The target is archaeal elongation factor 1-beta, a nucleotide exchange factor in protein synthesis. The site is a face of its beta sheet, together with neighbouring loops and a flanking helix, and the binder is a helical miniprotein of 93 residues.

Target sequence: MGIAAVKIKIMPTSPEVDLERIEETAKELVESMGGKNCNFEEEPIAFGLKAIIAFFAWPEELELEDLEDSLNSIEDVSSIQVIDMRRALG

Starting binder sequence: SVEDVEDFEGFSEEEIEDFIDELEEELDELEERIKKEHGEESEAFKGVRALMEIYAIMVRNIRQLRGQRRRKARILKRFMKLYRFLRRRIEAQ

All structures and outcomes here are computed rather than measured, with each gain or loss reflecting how a structure prediction model rates the variant's interface.

The starting binder engages through its second and third helices. From the second, E43 meets the target's A46 and F47, while I54 and I57 rest on target M11 and Q81. The third helix runs from a salt bridge with target D69, past target L49, to end beside target F47. Each candidate is built on and compared with the incumbent, the best design so far, and replacement positions always refer to the binder.

The first candidate replaces I to Y at position 54, R to K at position 71 and Q to F at position 93, and comes out far behind in the prediction. The tyrosine reaches target K9 as well as M11, the lysine keeps the salt bridge to target D69, and the phenylalanine stays against target F47. Binder L82 loses touch with target T13. A bulky ring on the sheet may disturb the fit, but the three replacements cannot be separated.

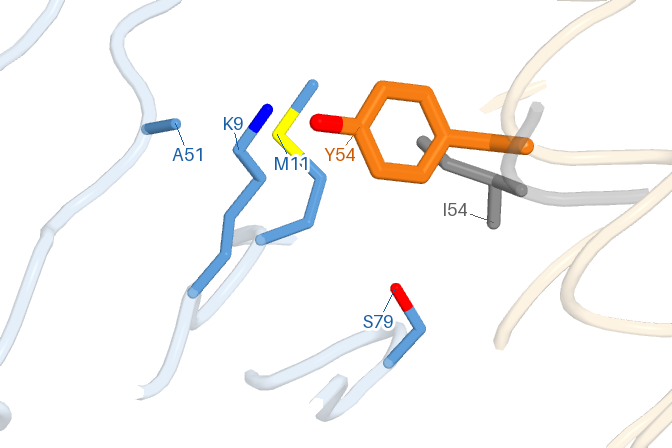
I to Y at position 54 near target K9, M11, A51 and S79, with the old side chain gray, the new one orange and target residues blue. Throughout, dashed lines are the polar contacts of just the one model drawn; the description keeps to bonds found in a majority of the models.

Next come V to A at position 5, I to S at position 54 and F to M at position 85, which together outperform the starting design in silico. Position 5 lies away from the interface, and the serine only grazes target M11 and S79. Where phenylalanine met just target P15, the flexible methionine also reaches S14 and L49. Binder K81 finds target T13, and binder R89 gains a salt bridge to target E16 and a hydrogen bond to the F47 backbone, though binder L82 leaves target L49. Slimmer side chains may let the helices settle closer. All three replacements carry forward in the new incumbent.

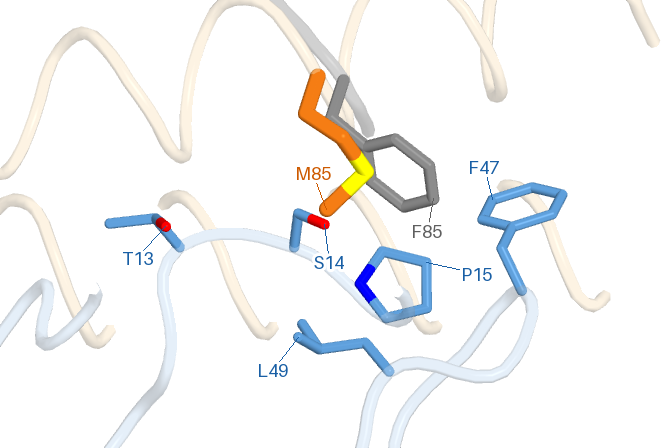
F to M at position 85, with target T13, S14, P15, F47 and L49.

Combining I to N at position 57, M to R at position 85 and R to E at position 89 leaves the prediction about level. The asparagine adds a hydrogen bond to target Q81. Position 85 takes over the salt bridge to target E16 from position 89 but gives up target S14 and L49, and the glutamate retains only target F47. Gains and losses may cancel, and the incumbent stays.

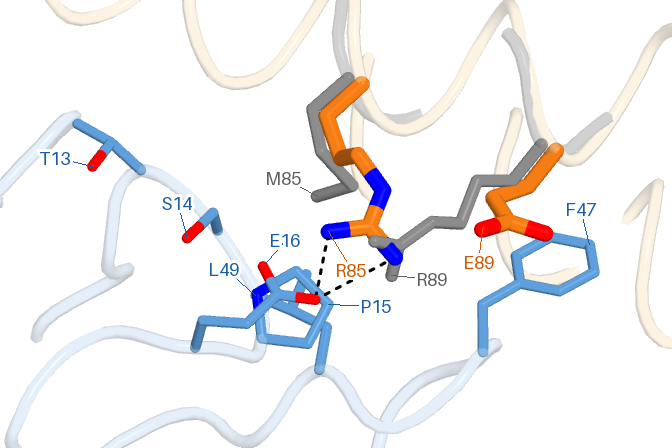
M to R at position 85 and R to E at position 89, with target T13, S14, P15, E16, F47 and L49.

R to A at position 89, made alone, performs much like the incumbent in silico. Alanine still touches target F47 but gives up the contact with P15, the salt bridge to E16 and the backbone hydrogen bond. The arginine's polar bonds therefore seem to add little net benefit, perhaps because water competes for them.

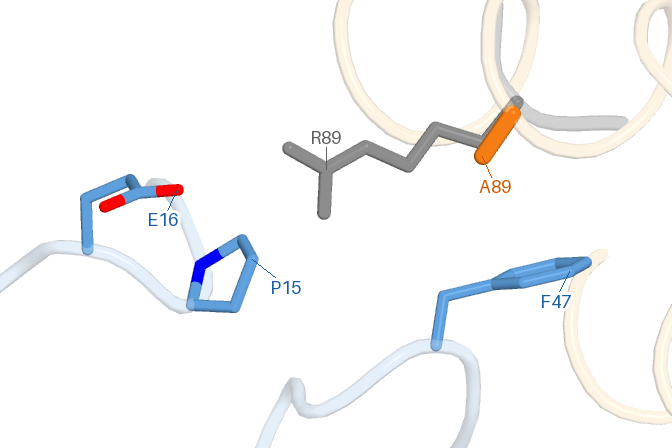
R to A at position 89, with target P15, E16 and F47.

With G to A at position 47, the prediction is essentially unchanged. The added methyl group turns a glancing approach into a contact with target F47, while binder I90 loses its own contact with that ring, possibly an even trade.

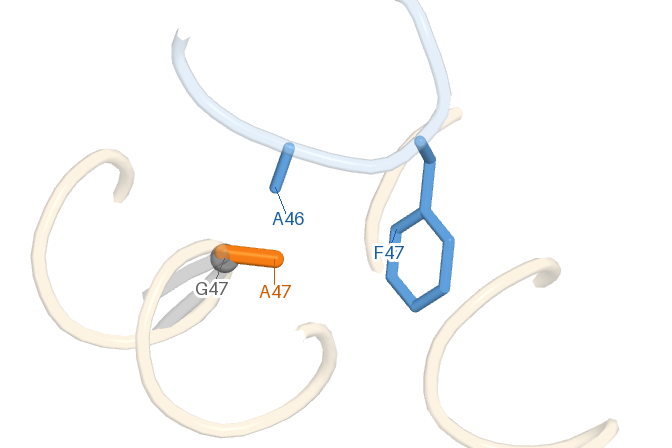
G to A at position 47, with target A46 and F47.

A candidate carrying E to D at position 43, F to N at position 79 and Q to M at position 93 underperforms badly in silico. Binder E43 lay against target A46 and F47 and hydrogen-bonded to the F47 backbone, whereas the shorter aspartate hardly reaches the loop. The asparagine gains a bond to the backbone of target S78, and the methionine remains on target F47. Lost reach at position 43 is a plausible cause, although it is not isolated.

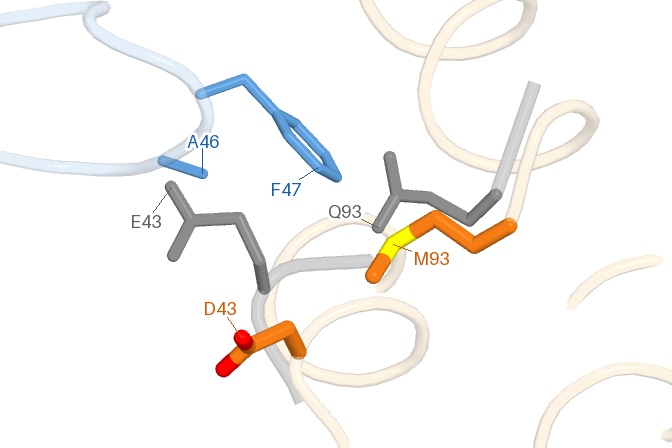
E to D at position 43 and Q to M at position 93, with target A46 and F47.

The prediction for E to R at position 53, S to E at position 54 and I to R at position 57 comes out far behind. Position 53 loses its salt bridge to target K9. The new glutamate meets target M11 and hydrogen-bonds to S79, and R57 adds a hydrogen bond to target Q81. Long charged side chains may be costly to bury against this sheet, even when they find partners.

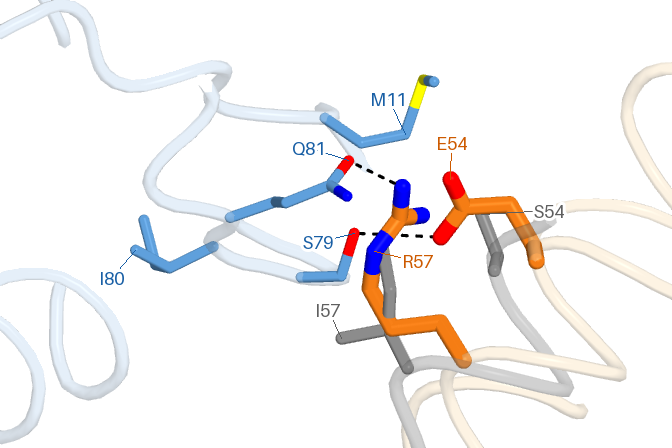
I to R at position 57 and S to E at position 54, with target M11, S79, I80 and Q81.

Together, E to W at position 43, M to Y at position 85 and R to M at position 89 fall far short of the incumbent in silico. All three new side chains touch target F47, and the tyrosine bonds to its backbone. However, the bonds from positions 43 and 89 to that backbone disappear, as do the E16 salt bridge and position 85's contacts with target S14 and L49. Surrounding F47 with large groups does not appear to be enough.

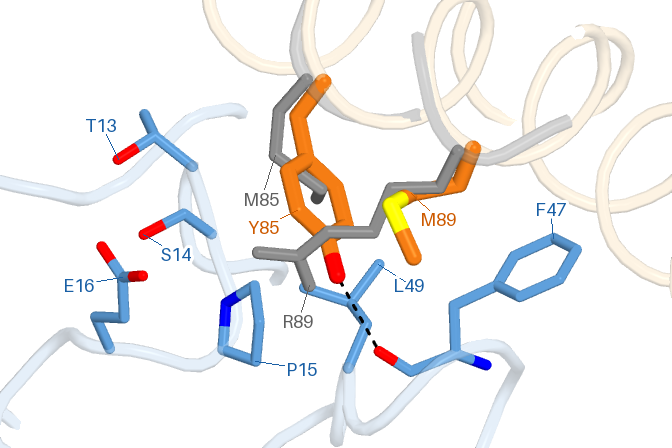
M to Y at position 85 and R to M at position 89, with target T13, S14, P15, E16, F47 and L49.

F to L at position 79 comes out behind in the prediction. Both side chains merely brush target S78, so the contacts do not explain the loss. The phenylalanine may help support the binder's own fold.

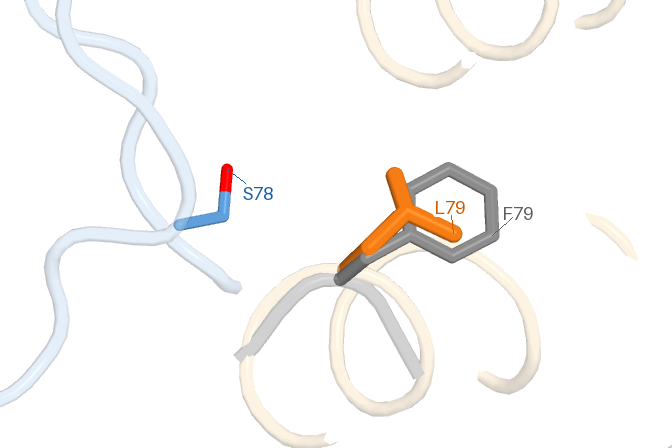
F to L at position 79, with target S78.

The next candidate has L to V at position 82, M to F at position 85 and L to F at position 86, and it underperforms by a wide margin in silico. The binder changes its seating. F86 spreads from target L49 onto M11, I45 and F47, but the valine loses target T13 and S78, F85 keeps only L49, and binder R89 loses its polar bonds. The rings may prop the helix away from its earlier partners.

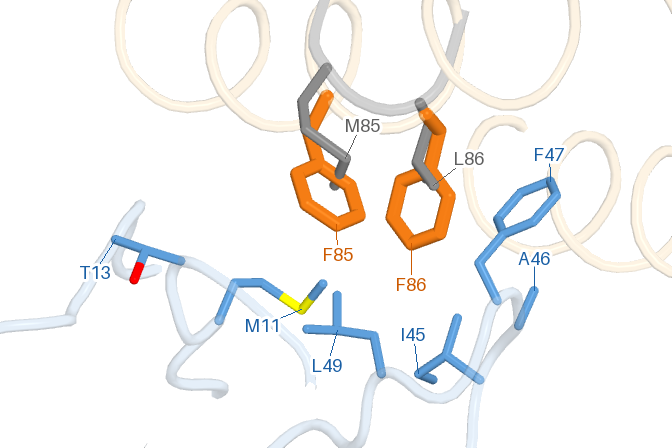
L to F at position 86 and M to F at position 85, with the old binder laid onto the new pose and target M11, T13, I45, A46, F47 and L49 drawn.

K to A at position 46 makes no clear difference to the prediction. Either residue only skims target I45 and A46, suggesting that the lysine contributes little at this edge.

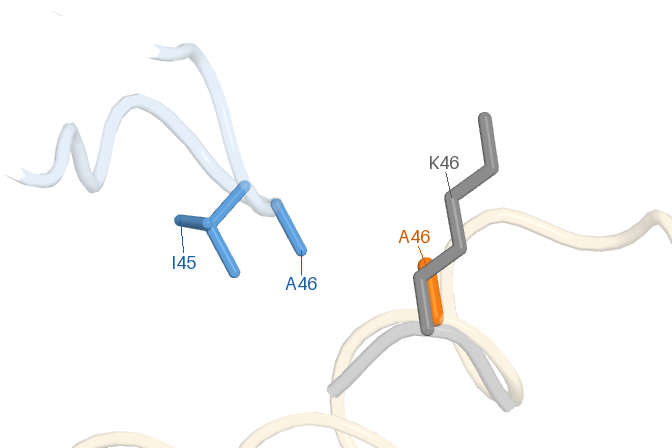
K to A at position 46, with target I45 and A46.

Taken together, F to T at position 79, L to S at position 86 and R to K at position 89 underperform in silico. The serine abandons target L49, the threonine scarcely meets the target, and the lysine keeps only target F47. The binder moves, bringing its S54 into hydrogen bonds with target Q81 and its I57 onto I83, while losing links to target A46, D69 and N72. Giving up hydrophobic side chains at 79 and 86 may outweigh those gains.

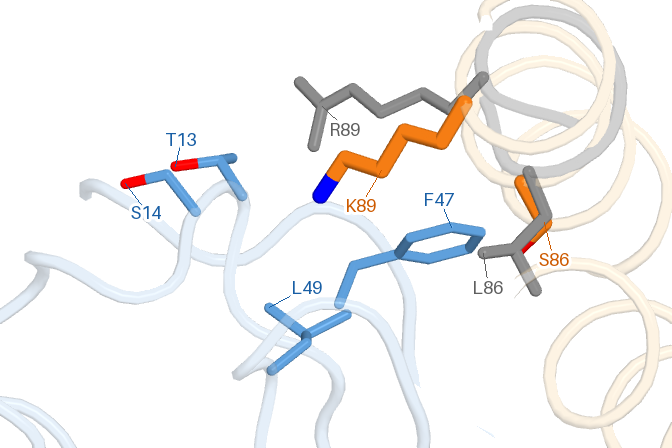
R to K at position 89 and L to S at position 86, with the old binder laid onto the new pose and target T13, S14, F47 and L49 drawn.

With A to Y at position 44, R to H at position 71 and I to P at position 90, the candidate comes out far behind in the prediction. The model cannot place it reliably, so its contacts are unknown. Previously, A44 sat just beside target F47, I90 rested on it, and R71 paired with target D69. Crowding by tyrosine, a lost charge or a helix broken by proline could each contribute.

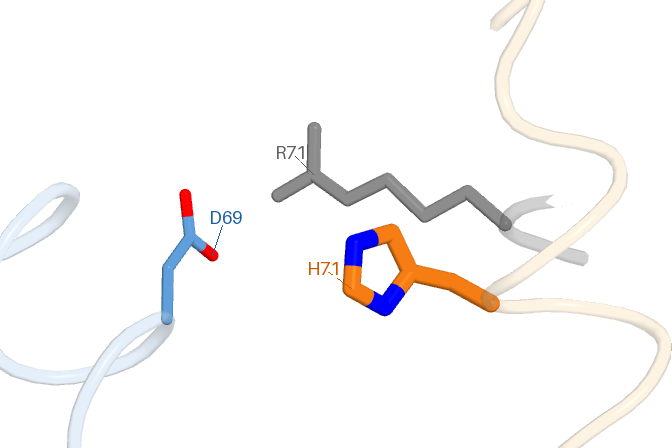
R to H at position 71, with the variant laid onto the earlier design's pose and target D69 drawn.

R to L at position 89, on its own, outperforms the incumbent in silico. Leucine keeps the contact with target F47 and drops the arginine's other interactions. The binder reseats, so that its S54 hydrogen-bonds to target Q81 through both side chain and backbone. Links from binder E43 to target A46, R71 to D69 and R78 to N72 are lost, and binder E53 moves near the similarly charged target E43. Since alanine here gave no gain, the benefit probably needs a larger nonpolar group against the ring, and not just removal of the charge. This candidate becomes the incumbent.

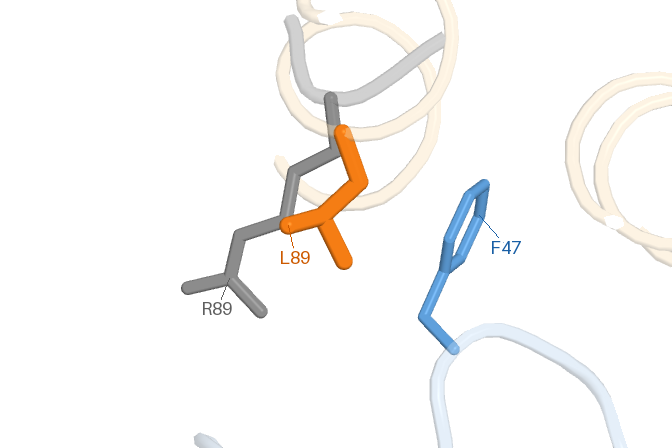
R to L at position 89, with the old binder laid onto the new pose and target F47 drawn.

L to V at position 23, M to R at position 52 and E to D at position 53 jointly finish level with this incumbent in the prediction. The first two positions have no lasting contact with the target before or after. The shorter aspartate withdraws from target E43, but relieving that apparent repulsion brings no net gain in this combination.

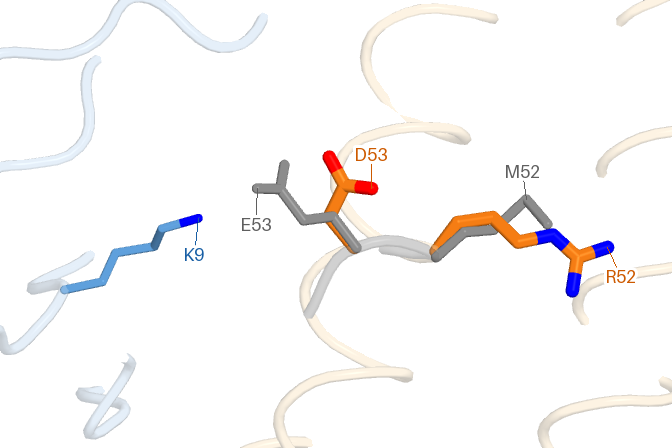
E to D at position 53 and M to R at position 52, with target K9.

A candidate with K to F at position 46, R to S at position 60 and L to E at position 86 underperforms heavily in silico. The phenylalanine finds no stable partner, and the serine loses the arginine's hydrogen bond to the backbone of target I83. Position 86 trades a light touch on target L49 for one on M11, placing a charge beside hydrophobic surface. Either of the last two replacements could be costly.

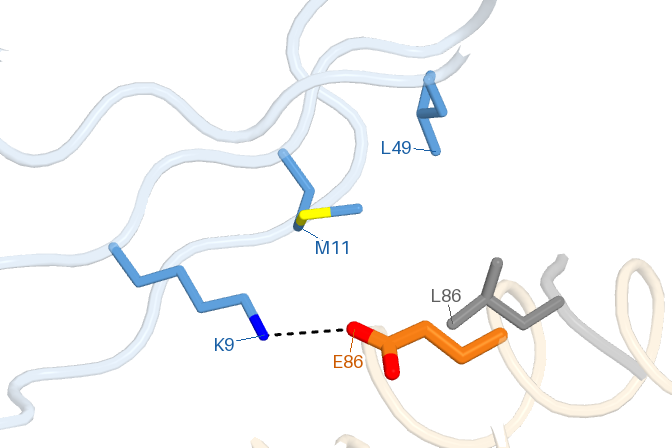
L to E at position 86, with target K9, M11 and L49.

Replacing E to H at position 43, R to N at position 78 and M to R at position 85 puts the candidate far behind in the prediction. Histidine loses the bond to the target's F47 backbone. Asparagine gives up R78's salt bridges to target E68 and D69 and its contact with I80. The new arginine bonds to the backbone of target T13 but leaves S78, and binder R60 and K81 lose their bonds to the target backbone. Several supports go at once, so none can be singled out.

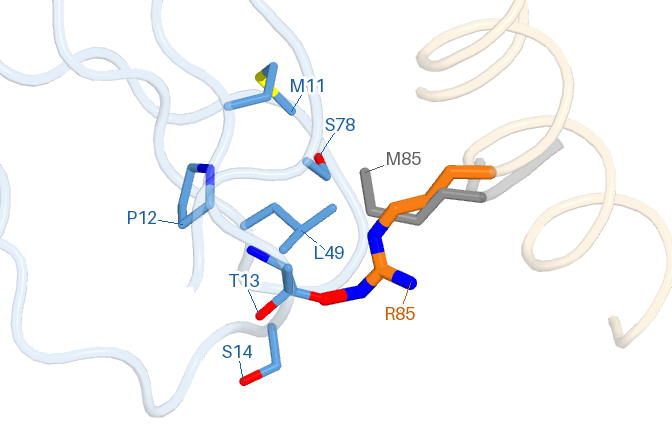
M to R at position 85, with target M11, P12, T13, S14, L49 and S78.

The single replacement L to K at position 86 underperforms sharply in silico. Leucine only grazed target L49, and lysine similarly grazes M11 and I45, while binder M85 loses target T13. Despite its sparse contacts, this position faces a hydrophobic patch, where a charge probably loses water without finding a partner.

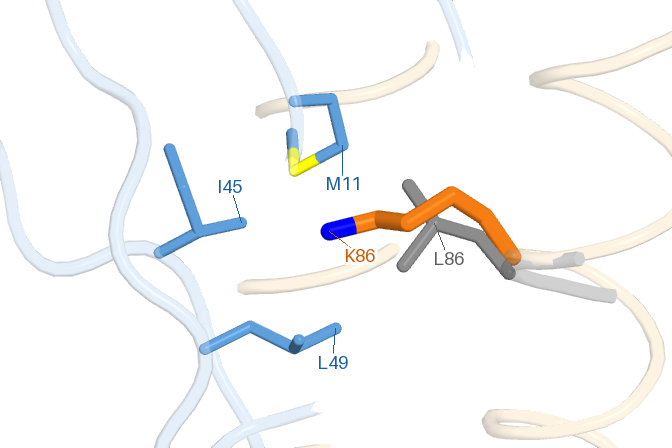
L to K at position 86, with target M11, I45 and L49.

E to P at position 53, R to E at position 71 and L to M at position 89 leave the prediction about where it was. Proline removes the acid near target E43, and methionine preserves the nonpolar contact with target F47. Position 71 exchanges a salt bridge to target E65 for an unfavorable approach to E65 and E68. That outlying charge pair may matter little in this seating, or the other replacements may offset its loss.

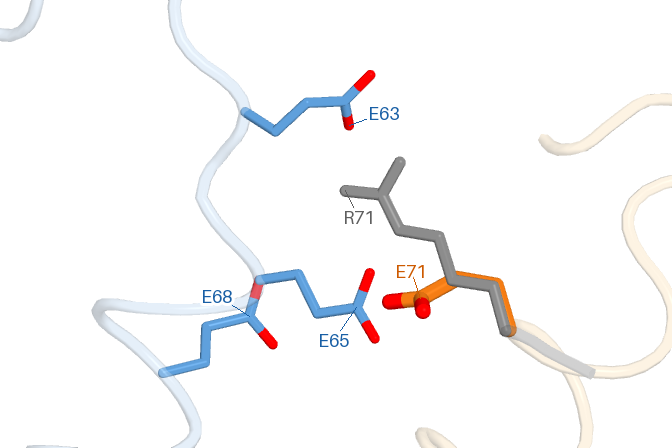
R to E at position 71, with target E63, E65 and E68.

The best design overall carries V to A at position 5, I to S at position 54, F to M at position 85 and R to L at position 89. It comes out far ahead of the starting design in the prediction, with a confidently modelled interface.

Final binder sequence: SVEDAEDFEGFSEEEIEDFIDELEEELDELEERIKKEHGEESEAFKGVRALMESYAIMVRNIRQLRGQRRRKARILKRFMKLYRMLRRLIEAQ

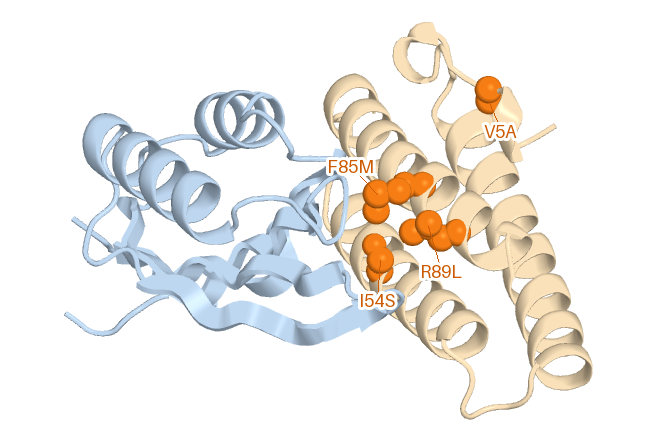
The whole final complex, with the target pale blue, the binder pale orange and side chains that differ from the start shown as orange spheres.

The predictions favor a nonpolar grip on the target's F47 loop and the patch beside it. The firmest evidence supports leucine at binder position 89, which joins I90 and Q93 against F47, and leucine at 86, where every candidate with another residue falls behind. Binder L82 covers target M11, flexible M85 covers T13 and S78, and F79 is worth keeping despite its slight contact. Binder E43 bonds to the F47 backbone and also looks worth keeping, though it is only ever replaced in combination.

Along the target's Q81 to I83 strand, the favored design uses a small hydrogen-bonding serine at 54, hydrophobic I57, and R60 and N61 bonding to the backbone, with K81 bonding to the backbone of target S78. Binder R74 and R78 supply positive charge to the acidic helix bearing target E65, E68 and D69, while R71 seems more negotiable. The predictions argue against charge at 86 and, less directly, against large side chains at 54 or aromatic rings at 85 and 86. They also give little reason to chase salt bridges at the rim at the expense of a close nonpolar fit.